Researcher: The target is an addiction module antidote protein from an unclassified Bradyrhizobium: MSDRKADAKLFRDNPEAIAAYLSDAFEENDIDVILMAMNRVMRAQNVQALARESGLRRDKLYVTFSGETEPFLYRVMALLNALGVGLTVKARPPRPIPPRPKLGRPRKRSAGAPVD

The starting antibody Fv, numbered sequentially along each chain, is: VH: QVQLVESGGGVVRPGRSLRLSCAASGFTISENNFNWVRQAPGKGLEWVAYIVSKVDLIYYRDSVKGRFTISRDDSKNTLYLQMNSLRTEDTAVYYCARFPKYRYYGGQLEPQEEVWGLGTTVTVSS VL: DIVMTQSPLSLSVTPGEPASISCRSSQSLVKFNRKTKLDWYLQKPGHSPQLLIYLVSNRASGVPDRFSGSGSGTEYTLKISRVEAEDVGVYYCMQSRNGQPTFGQGTKLEIK

Co-folded model of the target and the binder:
Amino acid sequence: MSDRKADAKLFRDNPEAIAAYLSDAFEENDIDVILMAMNRVMRAQNVQALARESGLRRDKLYVTFSGETEPFLYRVMALLNALGVGLTVKARPPRPIPPRPKLGRPRKRSAGAPVD
Amino acid sequence: QVQLVESGGGVVRPGRSLRLSCAASGFTISENNFNWVRQAPGKGLEWVAYIVSKVDLIYYRDSVKGRFTISRDDSKNTLYLQMNSLRTEDTAVYYCARFPKYRYYGGQLEPQEEVWGLGTTVTVSS
Amino acid sequence: DIVMTQSPLSLSVTPGEPASISCRSSQSLVKFNRKTKLDWYLQKPGHSPQLLIYLVSNRASGVPDRFSGSGSGTEYTLKISRVEAEDVGVYYCMQSRNGQPTFGQGTKLEIK
Repeated sequence: MSDRKADAKLFRDNPEAIAAYLSDAFEENDIDVILMAMNRVMRAQNVQALARESGLRRDKLYVTFSGETEPFLYRVMALLNALGVGLTVKARPPRPIPPRPKLGRPRKRSAGAPVD
Repeated sequence: QVQLVESGGGVVRPGRSLRLSCAASGFTISENNFNWVRQAPGKGLEWVAYIVSKVDLIYYRDSVKGRFTISRDDSKNTLYLQMNSLRTEDTAVYYCARFPKYRYYGGQLEPQEEVWGLGTTVTVSS
Repeated sequence: DIVMTQSPLSLSVTPGEPASISCRSSQSLVKFNRKTKLDWYLQKPGHSPQLLIYLVSNRASGVPDRFSGSGSGTEYTLKISRVEAEDVGVYYCMQSRNGQPTFGQGTKLEIK
């Protein structure tokens, strides 16, 4: 549970703090956490001004970032731009090598590829 | 070895406060997510609170909102549950636990090994 | 809060026979994110809970393949194909759909 007044002190009109916070949220690799973090930052702003700057209606901002529906990427980008931040990508560390099967005749090929 | 150790339980009268500690070893509080779960004598498991440490997102069950507060000290690798205005219905064994953390997209979906402490007992009685 | 309702609350099983435990949620646990956060735990007498099944159907590390999970929407099932003496304890389903976990009431499994 976040305190809206405390959140305003952290995030209102503060793109550097917003960028650091949301970058940590995206690194959680969990869309639910990402949306909750974006909602927290959004609610810390003057939401009416944010709606004008993003081009999204105020009620649409609340619904889009509620975590109940899948947000369109366009709306995520519009919110981020209005907050004074943008998306970038970086390489992730290499994955650990998975354990090999027990000794015996090697399996020729895995039955399926990982699903992203 | 990974481990969680709870402490700070005791016997108190209603309206008083206790602070529970959950010390982690083998992994860091700052990179992991945690739950406080309680179990009243002879009863089932009841979730109390959850924290996403990296982004400091914290959730509480309704019956403890405003009374219980999660905090942490990353230099001591310890999570805390401050319990104020305690009631008799808060009587329970309190566990801290690291639940599995899953990659939402990319790579294989592998569970992080869950970790539970042994619990610390809180008794609230007149 | 999402209420989780388990059935049965108590189960007495002859060793080697199957067991089935169901769990119903007061609302759908399915979201757009395709990860249904429904887990099963076992608490053996005098011990902390331990994870058996995560995300509906995935066995946790070290869990025998006689344990399986299934379900969707509001209905979920844990099955034990052949109950063994070490399986005694209380089984809980848990949802964590929106970061507010709730447990079912528990199902006590005993050996006849």

Every structure and binding outcome here is computed rather than measured.

Is predicted binding gained or reduced with VH K54H?

Modeller: Reduced. VH K54, in CDR-H2, rests against target D24 and forms a salt bridge with target E27. Histidine keeps the D24 contact but loses the bridge, and the binding pose moves. A shorter, mostly neutral side chain probably suits this acidic patch less well.

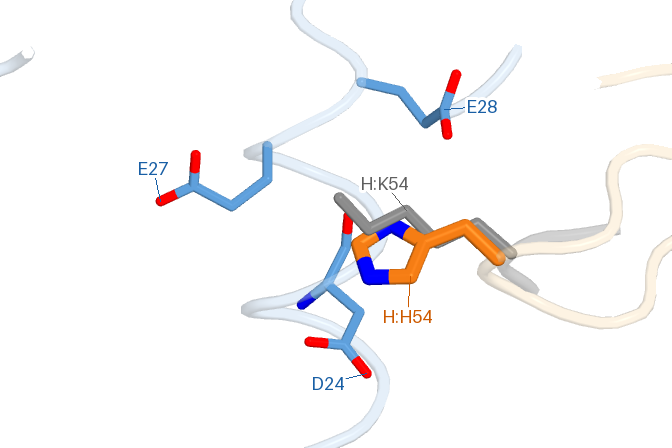
VH K54H is shown with target D24, E27 and E28, with the old side chain gray, the new one orange and target residues blue. Dashes in these pictures mark polar contacts in a single prediction; the description keeps to bonds found in a majority of the models.

Researcher: Can the VH Y105I candidate out-bind the starting design?

Modeller: No, it is predicted to tie, so the start remains the working design. In CDR-H3, the tyrosine only grazes target N29, whereas isoleucine lies against target R95. VH R103 is no longer close to the like charge of R95, but VH Y104 loses its contact with target D30. These changes may cancel out.

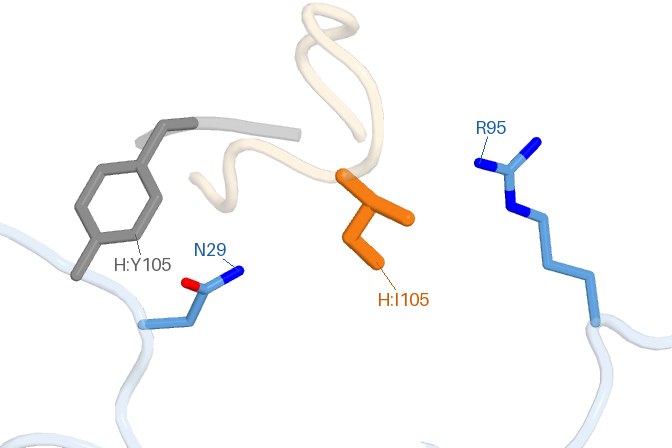
VH Y105I is shown with target N29 and R95, with the old binder laid onto the new pose.

Researcher: Tell me whether the VH V55W candidate gains or loses affinity for the target.

Modeller: It loses predicted affinity. VH V55, in CDR-H2, nestles against Y21, D24 and A25 on a target helix, while its backbone hydrogen-bonds to target Y21 and R40. With tryptophan, the binder cannot be placed reliably. The large ring may simply not fit there.

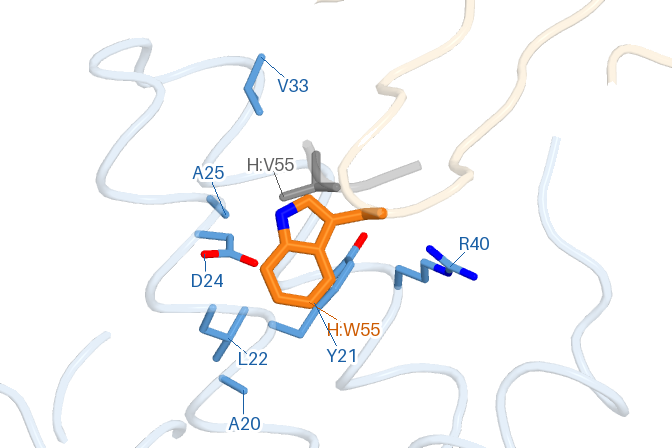
VH V55W is laid onto the earlier design's pose, among target residues including Y21, D24, A25 and R40.

Researcher: Does VH R103K reduce binding to the target?

Modeller: No, modelled binding holds, and the working design stays as it is. This CDR-H3 arginine touches target R95 and sits near the positive charges of both R95 and R92. Lysine makes no consistent contact, so any relief from repulsion may be offset by lost packing.

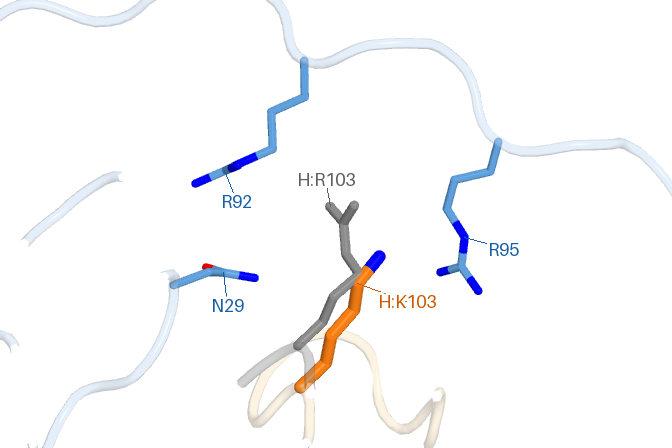
VH R103K is shown with target N29, R92 and R95.

Researcher: Is binding gained or reduced with VH V52I?

Modeller: Gained, by prediction, and this candidate becomes the working design. The CDR-H2 valine contacts target E28 and V33, while isoleucine contacts only V33. VH K54 now leans on E28, VH N33 loses its hydrogen bond to E28, and VH R103 is no longer near the charge of target R95. The extra carbon may suit hydrophobic V33, though the contacts do not clearly explain the gain.

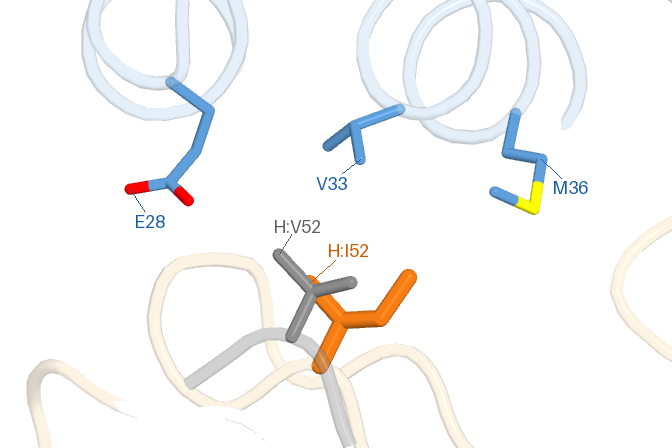
VH V52I is shown with target E28, V33 and M36.

Researcher: Can the VH I58S candidate out-bind the working design?

Modeller: No, it is predicted to fall short. VH I58, in CDR-H2, only brushes target M1 and S2. Serine makes a backbone-to-backbone hydrogen bond with M1, and in the altered pose VH V55 reaches target V33. Added contacts do not explain a loss; perhaps isoleucine helps maintain the loop's shape.

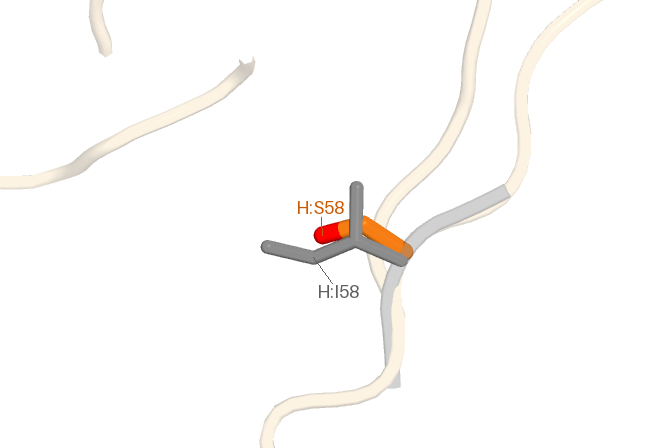
VH I58S is shown with the old binder laid onto the new pose and no target residue near enough to draw.

Researcher: Tell me whether combining VH I52W, VL K31R and VL K37Y gains or loses affinity.

Modeller: It loses a great deal of predicted affinity. In the working design, VH I52 meets target V33, both CDR-L1 lysines form salt bridges with target D32, and VL K31 hydrogen-bonds to the backbone of target G67. The candidate has no trustworthy pose. Crowding by tryptophan or the charge lost at VL 37 could be responsible, but the substitutions cannot be separated.

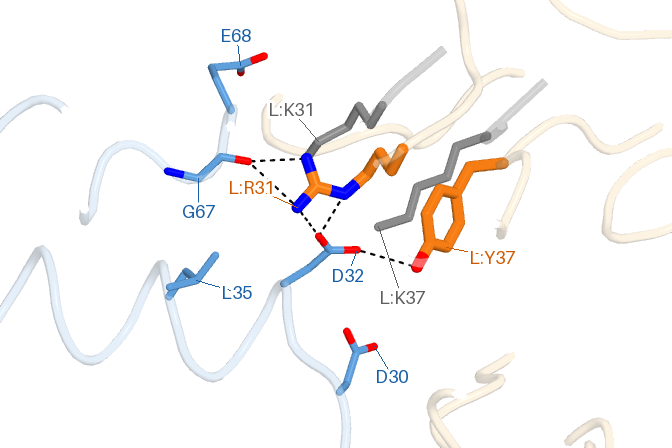
VL K31R and VL K37Y are shown with target D30, D32, L35, G67 and E68.

Researcher: Does VH G107D reduce binding to the target?

Modeller: No, computed binding holds about level, and the substitution is not kept. The pose moves, but neither glycine nor aspartate at this CDR-H3 position has a lasting contact with the target, which may be why the added charge matters little.

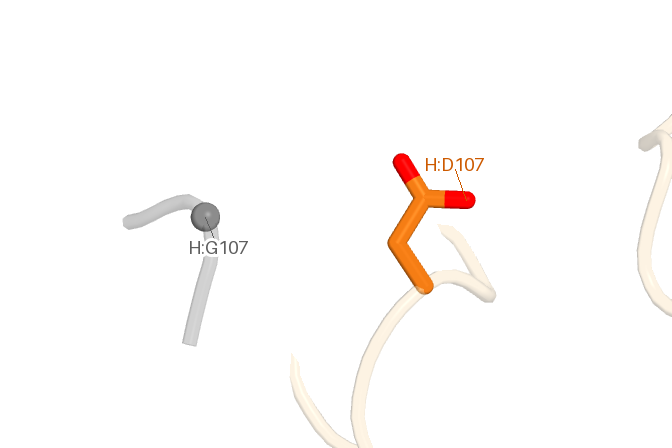
VH G107D is shown with the old binder laid onto the new pose and no target residue within drawing range.

Researcher: Is binding gained or reduced with VH I58Y?

Modeller: Reduced, in the prediction. As with serine, the pose changes and the faint contact with target M1 and S2 gives way to a backbone hydrogen bond with M1. Since both a small polar residue and a large aromatic one fare worse, isoleucine's branched aliphatic shape may matter within the antibody itself.

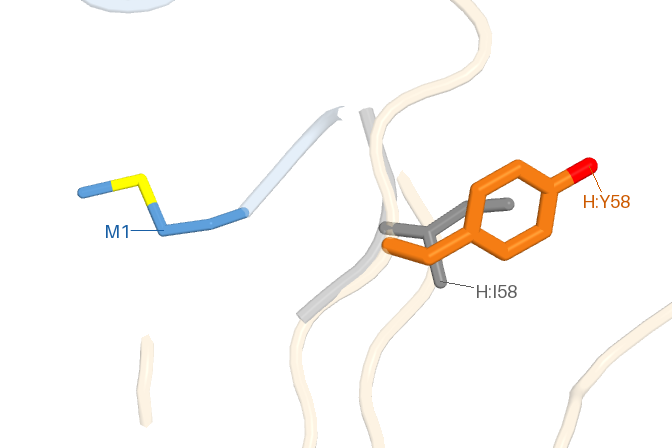
VH I58Y is shown with target M1.

Researcher: Can the VL R97F candidate out-bind the working design?

Modeller: No, its modelled binding falls short. VL R97, in CDR-L3, forms a salt bridge with target E68, while phenylalanine finds no stable partner. As the binder resettles, VL F32 loses target L35 and E68, and VL N33 loses target I31. A new bridge from VH E110 to target R95 apparently fails to compensate, suggesting that the arginine anchors this side.

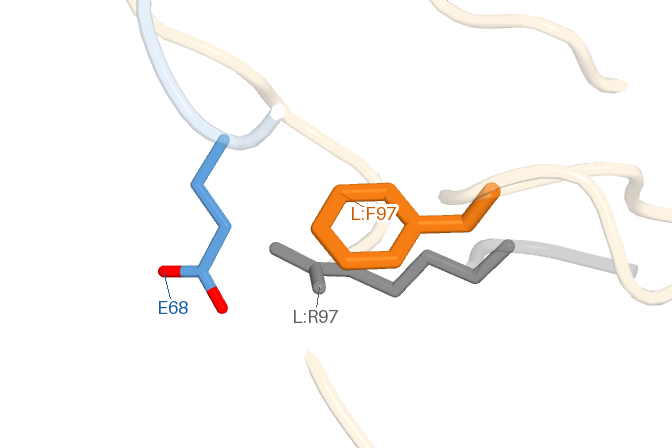
VL R97F is shown with target E68.

Researcher: Tell me whether VH Y104I with VL F32R gains or loses affinity.

Modeller: It loses predicted affinity. Either residue at VH 104 just skims target N29. VL F32, in CDR-L1, lies against target I31, L35, E68, T69 and E70, whereas arginine hardly reaches E68 and E70. In the shifted pose, VL R34 picks up target I31, D32 and G67, but VL N33 loses I31 and D32, and VH L57 loses target R40. Lost aromatic packing is the likelier cause, although it is not isolated.

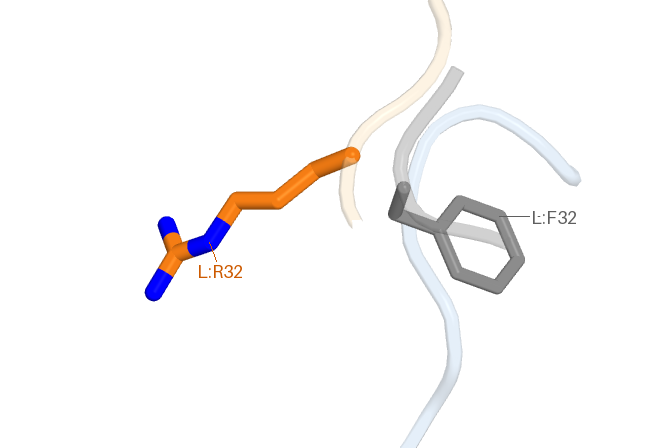
VL F32R is shown with the old binder laid onto the new pose and no target residue close enough to draw.

Researcher: Do VH I52M, VH I58S and VL K31H together reduce binding?

Modeller: Yes, they sharply reduce predicted binding. Methionine keeps target V33 and adds M36, while serine loses the slight contact with target M1 and S2. Histidine gives up the salt bridge to target D32 and the hydrogen bond to target G67. The pose also moves, costing VL contacts with target I31 and L35. VH I58S is already unfavorable alone, and losing the lysine plausibly adds to the damage.

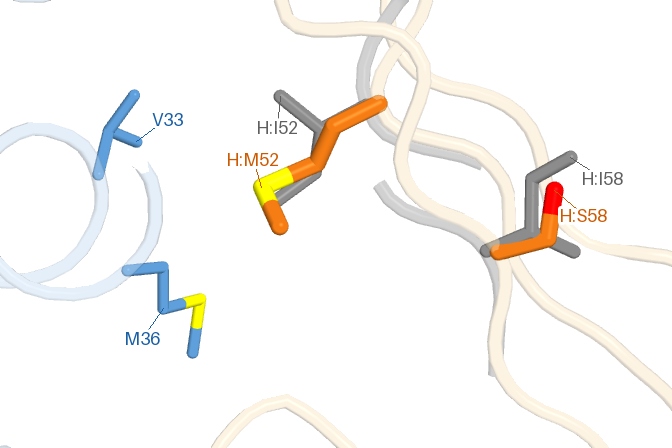
VH I52M and VH I58S are shown with target V33 and M36, with the old binder laid onto the new pose.

Researcher: Is binding gained or reduced with VH K101R plus VL K31R?

Modeller: Reduced, as modelled. Arginine at VH 101, in CDR-H3, keeps the salt bridge to target E28, and arginine at VL 31 keeps the links to target D32 and G67. However, the pose changes: VH K54 loses its packing against E28, VH L57 leaves target R40, and VL N33 loses its hydrogen bond to D32. One or both arginines may preserve their own contacts at the expense of others.

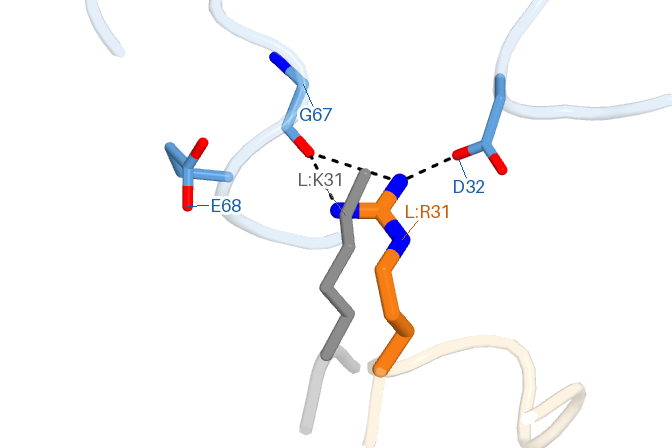
VL K31R is shown with target D32, G67 and E68.

Researcher: Can a candidate with VH N33Y, VH V55L and VH P111V out-bind the working design?

Modeller: Yes, it is predicted to, and it becomes the working design. VH N33, in CDR-H1, has no steady contact by this stage, whereas tyrosine, in an adjusted pose, hydrogen-bonds to target E28 and rests against E28 and V33. Leucine retains valine's contacts with target Y21, D24, A25 and R40. VH 111, in CDR-H3, has no lasting contact in either form. The tyrosine is an appealing explanation, but the gain belongs to the set.

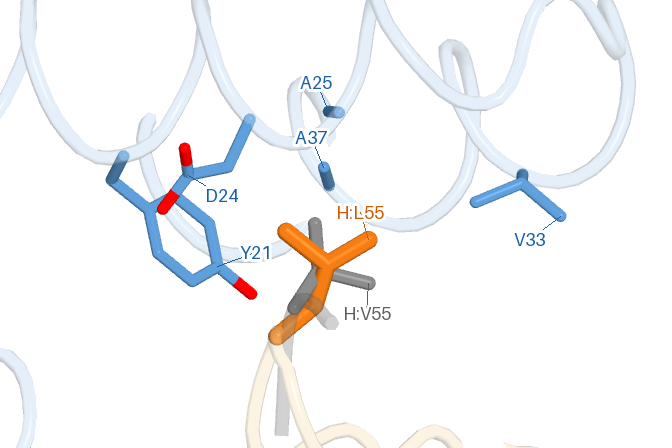
VH V55L is shown with target Y21, D24, A25, V33 and A37.

Researcher: Tell me whether VH I52V, VH L55V and VH L109Y together gain or lose affinity.

Modeller: They lose predicted affinity by a wide margin. The restored valines touch the same target residues as the larger side chains, and neither residue at VH 109, in CDR-H3, holds a contact. The pose moves, but the contacts do not explain the drop. Isoleucine and leucine may fill the space against the target helices better, though VH L109Y could also contribute.

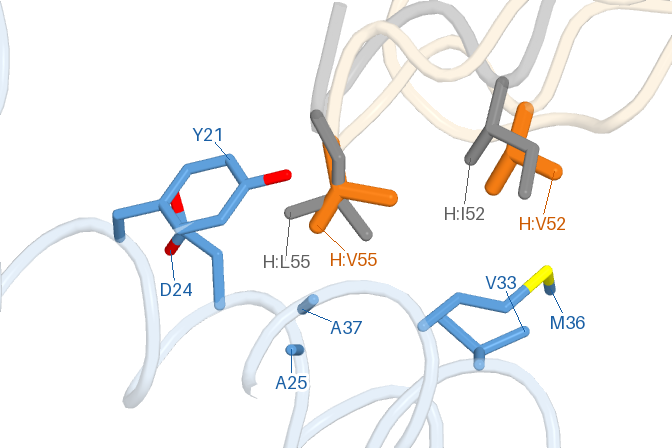
VH L55V and VH I52V are shown with target Y21, D24, A25, V33, M36 and A37.

Researcher: Does VH K54Y reduce binding to the target?

Modeller: Yes, it greatly reduces computed binding. The lysine now lies against target D24 and forms its salt bridge with target E28. Tyrosine touches and hydrogen-bonds to E28, but gives up the charge pairing and the D24 contact. Together with the histidine result, this suggests a need for positive charge here.

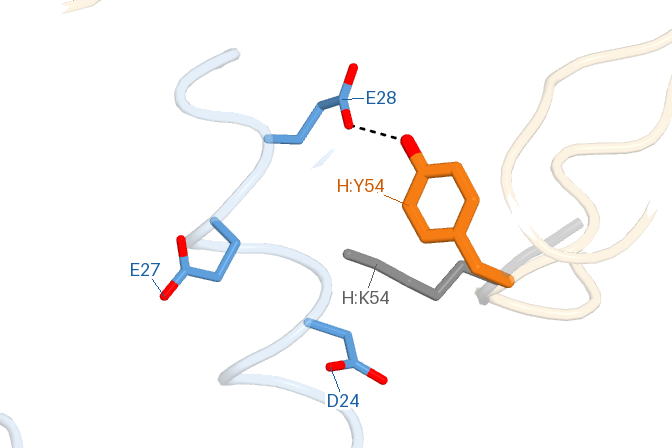
VH K54Y is shown with target D24, E27 and E28.

Researcher: Is binding gained or reduced with VH F99A and VH Q112S?

Modeller: Gained, by prediction, and both are carried forward. Neither CDR-H3 position has a steady target contact before or after. Elsewhere, VH Y104 gains a backbone-to-backbone hydrogen bond with target N29 and VH E110 gains a salt bridge with target R95, although VH E31 comes near the like charge of target E28. The smaller side chains may let the loop settle differently, with their separate roles unknown.

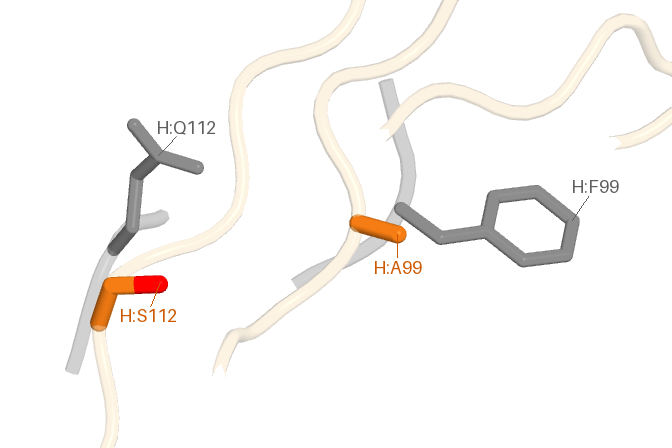
VH Q112S and VH F99A are shown with no target residue near enough to draw.

Researcher: Which design is best overall?

Modeller: This last one, carrying VH N33Y, V52I, V55L, F99A, P111V and Q112S, with VL unchanged. It is predicted to bind far better than the start, and its interface is modelled with confidence.

Its sequence is: VH: QVQLVESGGGVVRPGRSLRLSCAASGFTISENYFNWVRQAPGKGLEWVAYIISKLDLIYYRDSVKGRFTISRDDSKNTLYLQMNSLRTEDTAVYYCARAPKYRYYGGQLEVSEEVWGLGTTVTVSS VL: DIVMTQSPLSLSVTPGEPASISCRSSQSLVKFNRKTKLDWYLQKPGHSPQLLIYLVSNRASGVPDRFSGSGSGTEYTLKISRVEAEDVGVYYCMQSRNGQPTFGQGTKLEIK

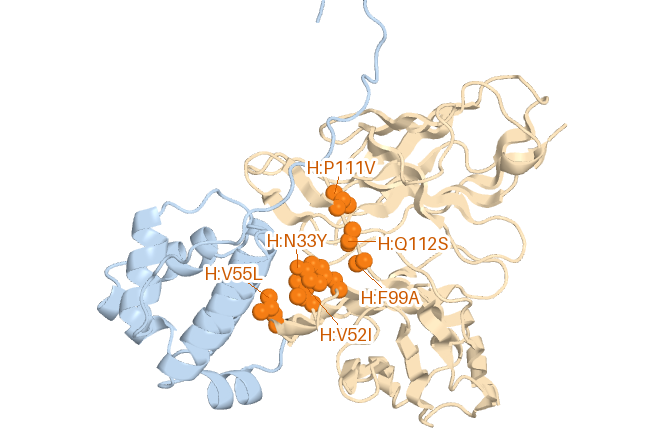
The whole final complex is shown with the target pale blue, the binder pale orange and the side chains that differ from the start as orange spheres.

Researcher: What does this target want from a binder?

Modeller: The predictions favor positive side chains facing its acidic residues. VH K54, K101 and R103 pair with target E28, VL K31, K35 and K37 with target D32, and VL R97 with target E68. Single substitutions support this most directly at VH 54 and VL 97. Target R95 offers the reverse pairing, with VH E110.

They also favor medium-sized aliphatic side chains against the target helices: VH I52 on V33 and M36, VH L55 on Y21, D24 and A25, and VH L57 on M36, A37 and R40. Aromatic rings extend that packing, with VH Y33 against target E28 and V33, VH Y59 against target M36, and VL F32 spanning target I31, L35 and the E68 to E70 loop. Where side chains have little contact with the target, the predictions prefer isoleucine at VH 58 and, as a pair, small residues at VH 99 and 112.

They argue against tryptophan at VH 55 and against neutral rings in place of VH K54 or VL R97. With less certainty, because those substitutions come in groups, they also disfavor replacing VL K31 or VL F32, putting tryptophan at VH 52, and assuming that arginine can always stand in for lysine.